A protein surface that mixes greasy side chains with charged ones and exposed backbone poses a double problem: a binder has to cover the nonpolar patches without stranding polar groups away from water. The site here was such a surface, formed by helices, strands and loops of a DUF1330 domain-containing protein from Actinomycetota. The binder was a 120-residue nanobody.

Target sequence: MATLVVLSTPRVGEEEALQTYVQQVMPLLVGAGGTVVKRVGITDVVAGSPGPGFVFVMDFEKVTTIQDVFRSPAYAALIPVRDRGFERMEILITEDLPSTGG

Starting nanobody: QVQLQESGGGLVQAGGSLRLSCAASGSISGIYGMGWYRQAPGKQRELVAHSRSGGGTLYADSVKGRFTISRDNAKNTVYLQMNSLKPEDTAVYYCNARKEISQMAAIDYWGQGTQVTVSS

This is the structural model for those sequences.
């Protein structure tokens, strides 16, 4: 089991580019078997640098599945509109830690 | 874009009341929450009260029972009724609106802030 975590800060005034990116990247992620787990907005930052504004979480079968999406030519074509629509984006590919009780 | 216009701040004696208003304008479709944060000098901005579409409200523990958030959906306006004010409530109060831009992105809009000063 692998999990995609995206922390993002939208660029104010660039809502059309933001919407275009999301409309085009979601079919790539869902088509690769991703399932949306959580969509949350950040309300408070308790410690650390200013937060990203929004957190998006998706589960996938394998890490390599996620890697293949983000390494694809289809994704590469979206990078310009991503960078126009978002001031900052951190895209994190993660895997489950071993179970301790199991 | 969303623009937020705040009003209602000022100087008040302890025990007094103020009512803050914040009107949202512009591209307001997709706003799913509006509310108030505050920041005192030398402190981090903190949540005061937030009202969500679907009826949920959230208050900081320090203001529960004294402050009431309400909305006028026809005017896209949120209000903060502040009663039993204390010197500790002195801060700049910021209106906040949260808007869903897409299913995987939301954005916060902030007002300019309005000063509330509570004298003893």
């Amino acid at each position: 089991m692998a999990t995609l975590v995206v922390l993002s800060t939208p660029r104010v005034g660039e809502e059309e580019a933001l919407q275009t990116y999301v409309q085009q990247v979601m079919p790539l992620l869902v088509g690769a078997g991703g399932t949306v787990v959580k969509r949350v907005g950040i309300t408070d930052v308790v410690a650390g640098s200013p937060g990203p504004g929004f957190v998006f979480v998706m589960d996938f079968e394998k890490v390599t599945t996620i890697q293949d999406v983000f390494r694809s030519p289809a994704y590469a074509a979206l990078i310009p509109v991503r960078d126009r629509g978002f001031e900052r984006m951190e895209i994190l590919i993660t895997e489950d830690l071993p179970s301790t009780g199991g | 874009q969303v623009q937020l216009q705040e009003s209602g701040g000022g100087l008040v004696q302890a025990g007094g009341s103020l009512r803050l208003s914040c009107a949202a304008s512009g591209s307001i479709s997709g706003i799913y929450g509006m509310g108030w944060y505050r920041q005192a000098p030398g402190k981090q901005r903190e949540l005061v009260a937030h009202s969500r579409s679907g009826g949920g409200t959230l208050y900081a523990d320090s203001v529960k029972g004294r402050f009431t958030i309400s909305r006028d959906n026809a005017k896209n306006t949120v209000y903060l009724q502040m009663n039993s004010l204390k010197p500790e409530d002195t801060a700049v109060y910021y209106c906040n609106a949260r808007k869903e831009i897409s299913q995987m992105a939301a954005i916060d809009y902030w007002g300019q802030g309005t000063q509330v000063t509570v004298s003893s």

All structures and binding effects described here were inferred by computation, and none was observed in an experiment. Residues are numbered sequentially along each chain, without an antibody numbering scheme. In each round, a script made replacements in the nanobody's binding loops (CDRs), working from the best design so far, called the template.

## Round 1: position 103

The first replacement was Gln103→Phe in CDR3. The starting design could not be placed reliably on the target, so the glutamine had no assignable partners.

The variant was superior by the score and became the template. Phe103 lay against the target's Met26, Val36, Arg39 and Phe56, and its backbone hydrogen-bonded to Arg39. An aromatic ring probably suited this largely nonpolar patch better than an amide did.

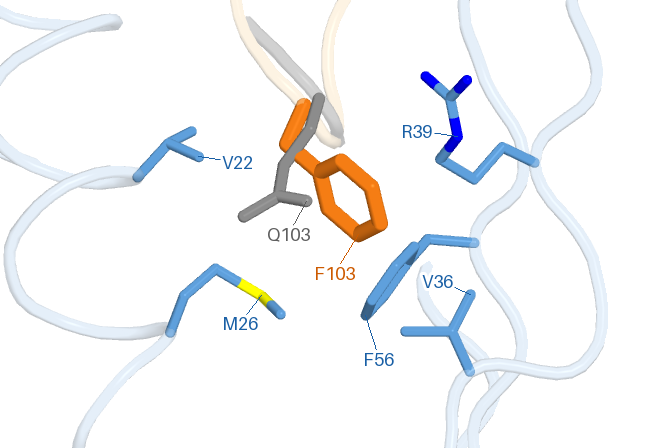
Gln103→Phe near the target's Met26, Val36, Arg39 and Phe56, with the old side chain gray, the new one orange and target residues blue. Dashes in these pictures mark polar contacts in a single prediction; some don't hold up in repeat predictions, and the text doesn't count them.

## Round 2: position 109

Tyr109→Ser shortened a CDR3 side chain that had hydrogen-bonded to the target's Glu15.

By the score the two designs were about level, and the template kept its tyrosine. Ser109 had no lasting contact with the target, suggesting that this exposed hydrogen bond contributed little at that stage.

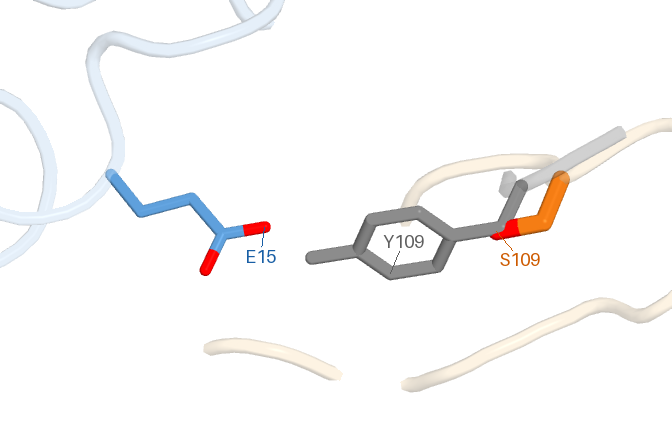
Tyr109→Ser beside the target's Glu15.

## Round 3: positions 50 and 102

His50→Arg/Ser102→Ala combined a CDR2 residue lacking a regular partner with a CDR3 residue that rested on the target's Val22.

This pair proved superior by the score and was carried forward. The nanobody shifted, bringing Arg50 against the target's Thr43 and Ala102 against its Gln19. Framework residues Tyr37, Gln44 and Leu47 gained contacts with the target's Thr43, Gly48 and Asp44, respectively. Meanwhile, the binder's Arg98, Ile101 and Phe103 lost their links to the target's Thr43, Gln19 and Met26. The broader footprint may explain the gain, which could not be assigned to either replacement alone.

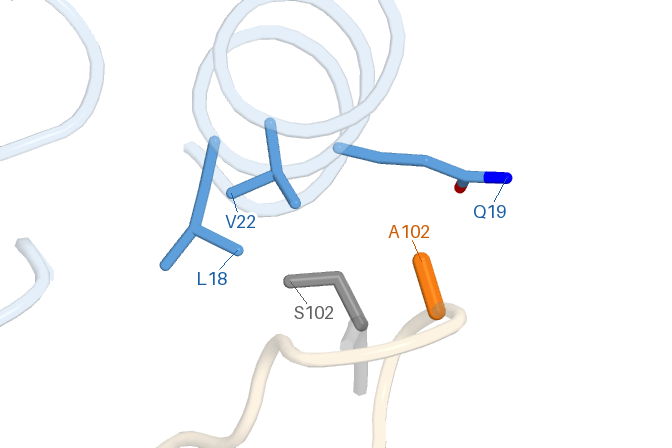
Ser102→Ala near the target's Leu18, Gln19 and Val22.

## Round 4: positions 101, 107 and 108

Ile101→Leu/Ile107→Phe/Asp108→Glu altered CDR3. Ile101 had touched the target's Glu15 and Leu18, and Ile107 its Pro10, Val12 and Glu15. Asp108 had only grazed its Val12, Pro52, Gly53 and Phe54.

The result was far inferior by the score and was dropped. No dependable binding arrangement emerged. Each replacement preserved the general chemistry, so the combined change of shape may have been the difficulty.

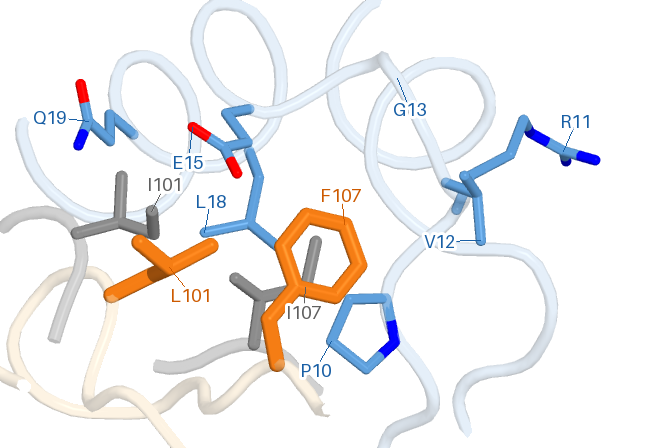
Ile107→Phe and Ile101→Leu near the target's Pro10, Val12, Glu15 and Leu18.

## Round 5: positions 50 and 52

In CDR2, Arg50→His/Arg52→Tyr exchanged two arginines. The first had leaned on the target's Thr43, while the second had no consistent contact.

The template stood, as the variant was far inferior by the score. Its position on the target was uncertain. His50 had been compatible with a defined complex earlier, which cast some suspicion on Tyr52 or on the combination.

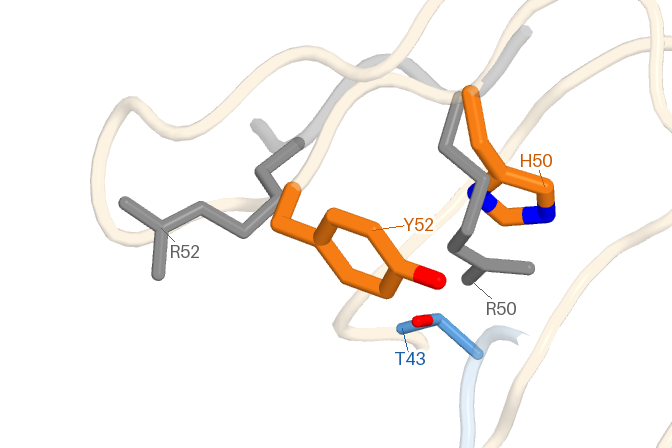
Arg52→Tyr and Arg50→His beside the target's Thr43.

## Round 6: positions 32 and 107

Tyr32→Leu/Ile107→Phe paired a CDR1 residue that brushed the target's Phe54 with the CDR3 residue covering its Pro10, Val12 and Glu15.

By the score, the variant was far superior, and it became the template. Phe107 sat against the target's Pro10, Glu14, Glu15 and Leu18, whereas Leu32 had no regular partner. The three framework contacts from round 3 disappeared. The ring may have filled its hollow well, or removing the tyrosine may have let CDR3 settle. Phe107 had also been present in round 4, so it did not guarantee a gain.

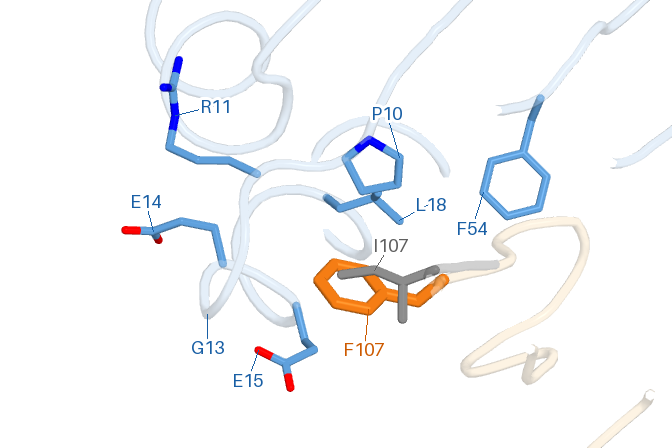
Ile107→Phe among the target's Pro10, Glu14, Glu15 and Leu18.

## Round 7: positions 50 and 58

Arg50→Tyr/Leu58→Lys involved two CDR2 residues at the target's Thr43, the arginine in contact and the leucine at the margin.

This combination was far inferior by the score and was set aside. With no trustworthy complex to inspect, a poor fit of the rigid ring could not be distinguished from a cost of the lysine.

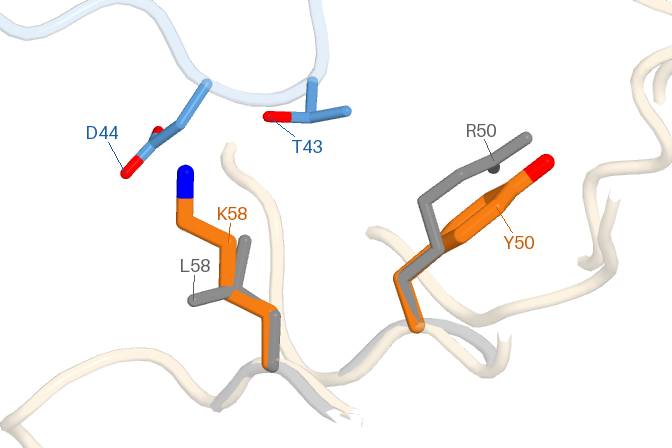
Arg50→Tyr and Leu58→Lys near the target's Thr43 and Asp44, with the variant overlaid on the earlier design's pose.

## Round 8: positions 101 and 104

Ile101→Gln/Met104→Asn put amides into CDR3. Ile101 had rested against the target's Glu15, and Met104 against its Val36 and Arg39.

Far inferior by the score, the variant was not kept. It had no well-defined placement. Amides are costly to remove from water and probably substituted poorly for the two nonpolar side chains.

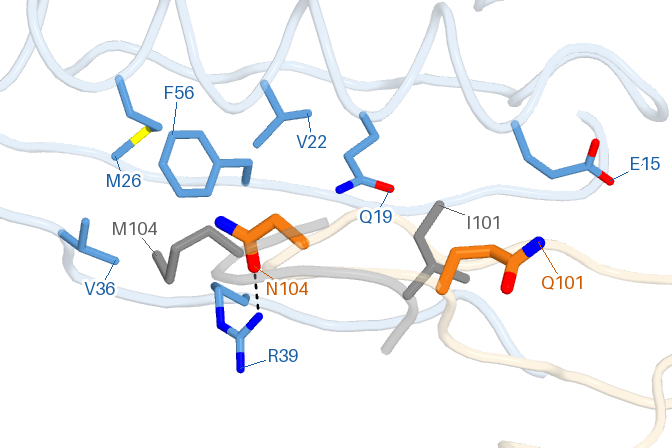
Met104→Asn and Ile101→Gln near the target's Glu15, Met26, Val36 and Arg39.

## Round 9: positions 100, 108 and 109

Glu100→Gly/Asp108→Ser/Tyr109→Glu rearranged the charges of CDR3. Glu100 had formed a salt bridge with the target's Arg39, Asp108 had touched its Phe54, and Tyr109 had contacted and hydrogen-bonded to its Glu15.

The score marked the variant as far inferior, and the template remained. The complex was unresolved. Losing the salt bridge and bringing a carboxylate near the target's Glu15 were both plausible causes.

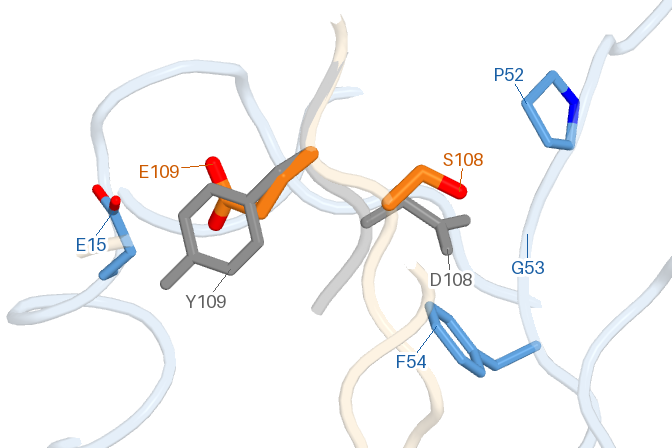
Asp108→Ser and Tyr109→Glu near the target's Glu15 and Phe54, superimposed on the earlier design's pose.

## Round 10: positions 98, 101 and 107

Arg98→Ile/Ile101→Val/Phe107→His again changed CDR3. Arg98 had hydrogen-bonded to the backbone of the target's Gly41 and Ile42 while lying against its Gly41 and Phe54. Ile101 had met the target's Glu15, and Phe107 its Pro10, Glu14, Glu15 and Leu18.

These replacements were discarded as far inferior by the score. No reliable complex was predicted. An isoleucine side chain cannot donate hydrogen bonds, although reduced nonpolar surface at the other two positions may also have mattered.

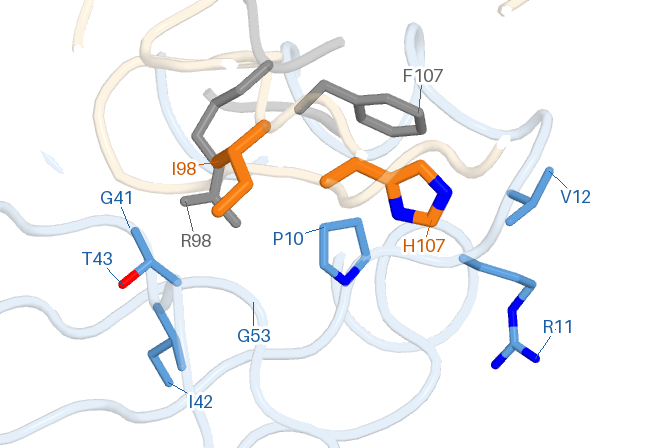
Phe107→His and Arg98→Ile near the target's Pro10, Val12, Gly41 and Ile42.

## Round 11: positions 102 and 105

Ala102→Ser/Ala105→Pro replaced two CDR3 alanines that faced the target's helical Gln19 and Val22, respectively.

The design came out far inferior by the score, and both alanines stayed. Its placement was doubtful. Since Ser102 had been accommodated earlier, the backbone restriction imposed by proline was the likelier, though unproven, cause.

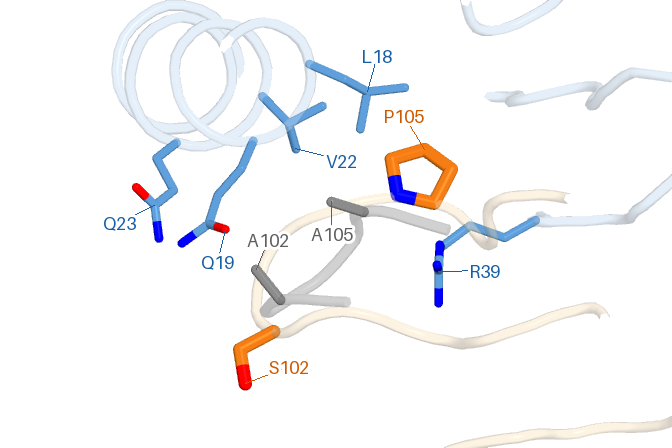
Ala105→Pro and Ala102→Ser near the target's Gln19 and Val22, shown on the earlier design's pose.

## Round 12: positions 104 and 107

Met104→Asp/Phe107→His affected the CDR3 methionine beside the target's Val36 and Arg39, and the ring beside its Pro10, Glu14, Glu15 and Leu18.

By the score this was far inferior, leaving the template unchanged. No convincing arrangement was found. Aspartate might in principle have paired with the target's Arg39, but the loss of nonpolar cover at two places probably outweighed any attraction.

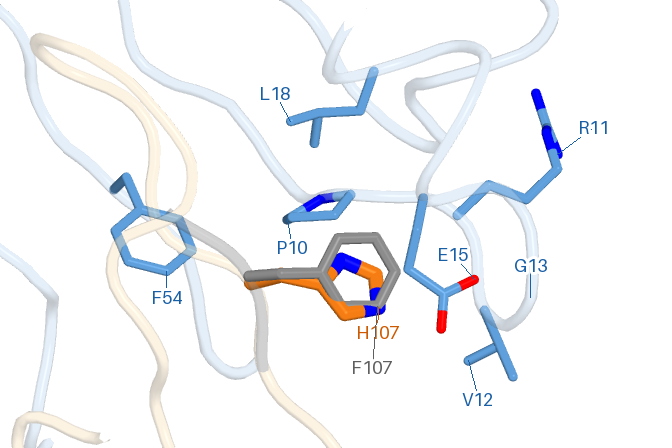
Phe107→His near the target's Pro10, Glu15 and Leu18, overlaid on the earlier design's pose.

## Round 13: positions 50 and 107

Arg50→Gly/Phe107→Pro removed the CDR2 side chain on the target's Thr43 and the CDR3 ring on its Pro10, Glu14, Glu15 and Leu18.

The pair was far inferior by the score and went no further. The nanobody lacked a settled position, perhaps because both new residues were too short to reach the former partners and both altered backbone flexibility.

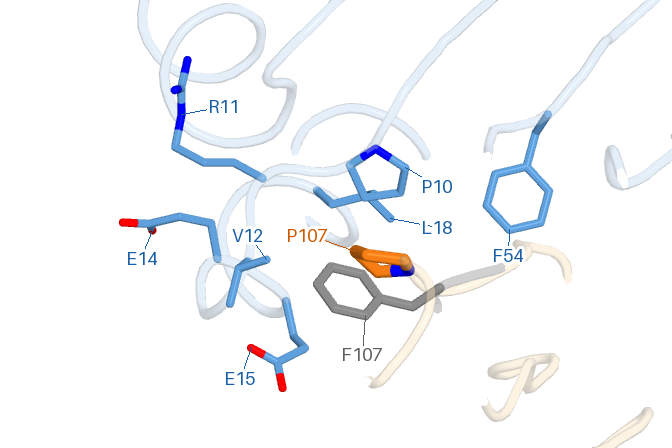
Phe107→Pro near the target's Pro10, Glu14, Glu15 and Leu18, superimposed on the earlier design's pose.

## Round 14: positions 107 and 108

Phe107→Tyr/Asp108→Ser added a hydroxyl to that same CDR3 ring and trimmed its neighbor, which had touched the target's Phe54.

The template was retained over a variant far inferior by the score. The binding geometry was indeterminate. The hydroxyl may have lacked room or a partner, but Ser108, also present in round 9, was an equally reasonable suspect.

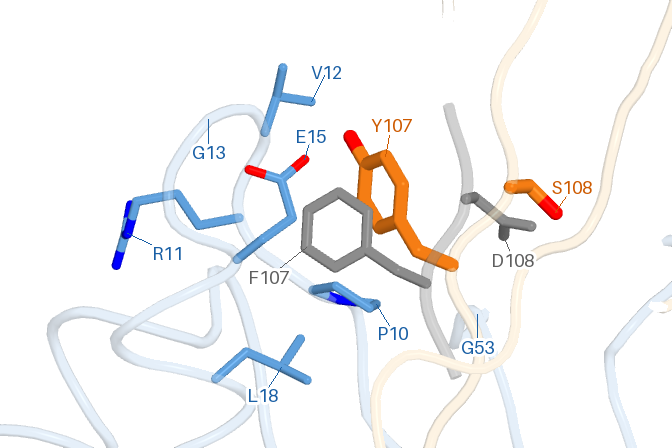
Phe107→Tyr and Asp108→Ser near the target's Pro10, Glu15, Leu18 and Gly53.

## Round 15: positions 52, 56 and 107

Arg52→Phe/Gly56→Ser/Phe107→Ile changed two CDR2 residues without regular partners and restored the original residue at 107, where phenylalanine had met the target's Pro10, Glu14, Glu15 and Leu18.

Superior by the score, this design became the template. Phe52 reached the target's Thr43, Ser56 made no persistent contact, and Ile107 fitted against the target's Pro10, Val12, Glu15 and Leu18. The binder's Gln1, Gln44 and Ile101 gained contacts with the target's Glu15, Gly48 and Leu18, respectively. Extra nonpolar contact may have helped, though no replacement was tested alone.

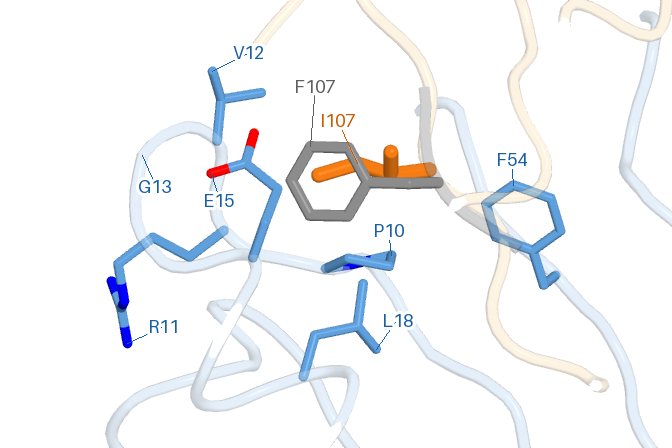
Phe107→Ile among the target's Pro10, Val12, Glu15 and Leu18.

## Round 16: positions 58 and 98

Leu58→Phe/Arg98→Tyr introduced two rings. Leu58 in CDR2 had skimmed the target's Thr43, while Arg98 in CDR3 had bonded to the backbone of its Gly41 and Ile42 and touched its Phe54.

The variant was far inferior by the score and was abandoned. It could not be located with confidence. A single tyrosine hydroxyl was probably a poor substitute for arginine's several hydrogen-bond donors, though Phe58 may have contributed.

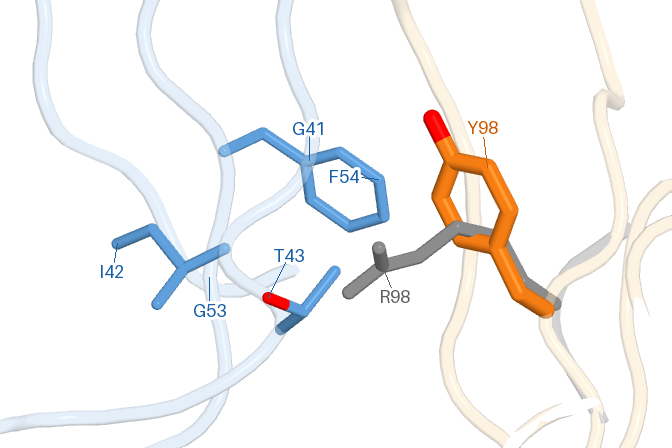
Arg98→Tyr near the target's Gly41, Ile42 and Phe54, shown on the earlier design's pose.

## Round 17: positions 98, 100 and 105

Arg98→Thr/Glu100→Leu/Ala105→Ile replaced the CDR3 residues engaging, in order, the target's Gly41–Ile42 backbone and Phe54, its Arg39, and its Val22.

Judged by the score, the trio was far inferior and was not adopted. No credible complex remained. The backbone hydrogen bonds and the salt bridge were presumably lost together, and isoleucine may have crowded a space suited to alanine.

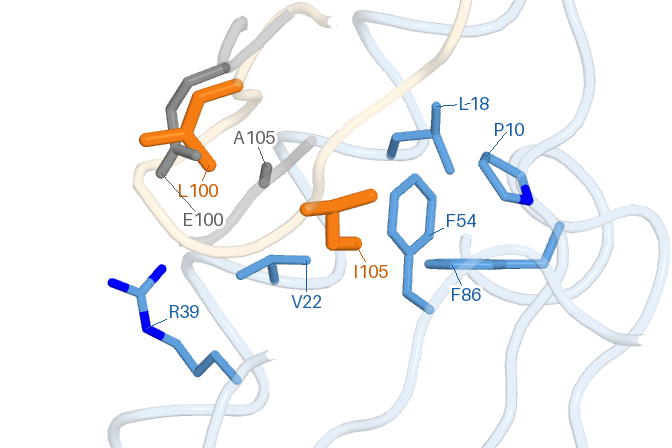
Ala105→Ile and Glu100→Leu near the target's Leu18, Val22, Arg39 and Phe54.

## Round 18: positions 106 and 109

In CDR3, Ala106→Lys/Tyr109→Val exchanged an alanine against the target's Phe54 and a tyrosine that touched its Val12 and hydrogen-bonded to its Glu15.

This too was far inferior by the score, so neither replacement was kept. The arrangement on the target was unclear. Tyr109 had been dispensable in round 2, albeit in a different template, which pointed tentatively to the long, charged lysine.

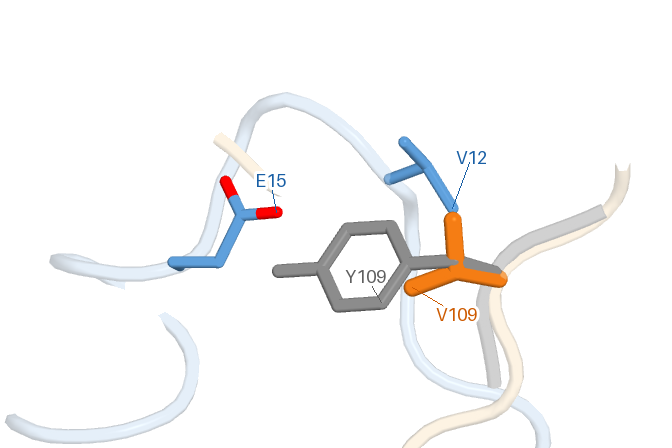
Tyr109→Val beside the target's Val12 and Glu15, overlaid on the earlier design's pose.

## Round 19: positions 50, 52 and 102

Arg50→Leu/Phe52→Tyr/Ala102→Ile altered both CDR2 residues on the target's Thr43 and the CDR3 alanine on its Gln19.

The variant finished far inferior by the score, and the template held. Without a reliable structure, no contacts explained the drop. Bulk at 102, the loss of Arg50 and the hydroxyl at 52 all remained candidates.

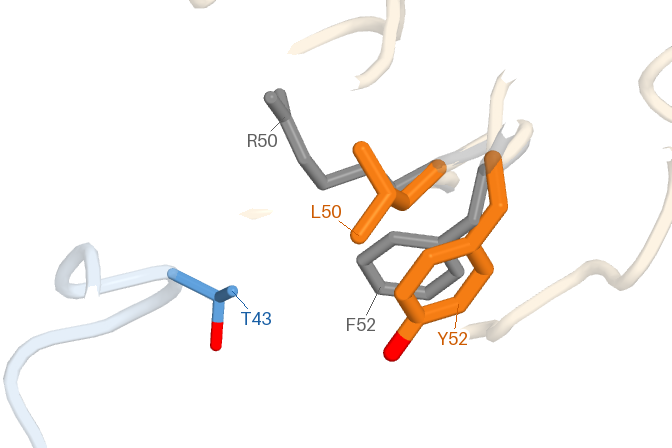
Phe52→Tyr and Arg50→Leu beside the target's Thr43, superimposed on the earlier design's pose.

## The resulting design

The best design overall came from round 15. It was far superior to the start by the score, had a confidently predicted interface, and carried Tyr32→Leu/His50→Arg/Arg52→Phe/Gly56→Ser/Ser102→Ala/Gln103→Phe.

Final nanobody: QVQLQESGGGLVQAGGSLRLSCAASGSISGILGMGWYRQAPGKQRELVARSFSGGSTLYADSVKGRFTISRDNAKNTVYLQMNSLKPEDTAVYYCNARKEIAFMAAIDYWGQGTQVTVSS

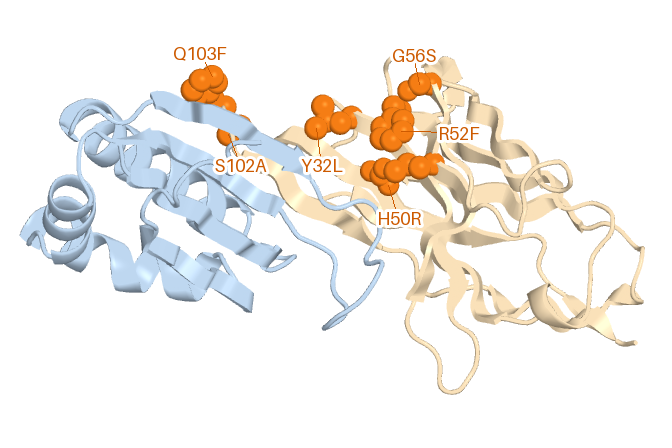
The whole final complex, with the target pale blue, the binder pale orange and side chains that differ from the start as orange spheres.

## What the target asked of a binder

The predictions favored an interface carried mainly by CDR3, with two polar anchors: Arg98 donating hydrogen bonds to the target's Gly41–Ile42 backbone, and Glu100 pairing with its Arg39. Around them, they favored nonpolar side chains, with Ile101 at the target's Glu15 and Leu18, Met104 at its Met26, Val36 and Arg39, and isoleucine or phenylalanine at 107 by its Pro10 and Leu18. Small alanines at 102, 105 and 106 suited the target's Gln19, Val22 and Phe54, the last also touched by the binder's Asp108. Phe103, the only isolated improvement, first gave a defined complex but was not among the final contacts.

Outside CDR3, the modelled complex favored Arg50, Phe52 and Tyr37 around the target's Thr43, with Leu47 and Gln44 hydrogen-bonding to its Asp44 and Gly48.

The predictions argued against removing either polar anchor, placing polar groups at 101, 104 or 107, and putting bulky residues or proline in place of the alanines. Each warning rested on several replacements made together, so the evidence was firmer for the overall pattern than for any single position.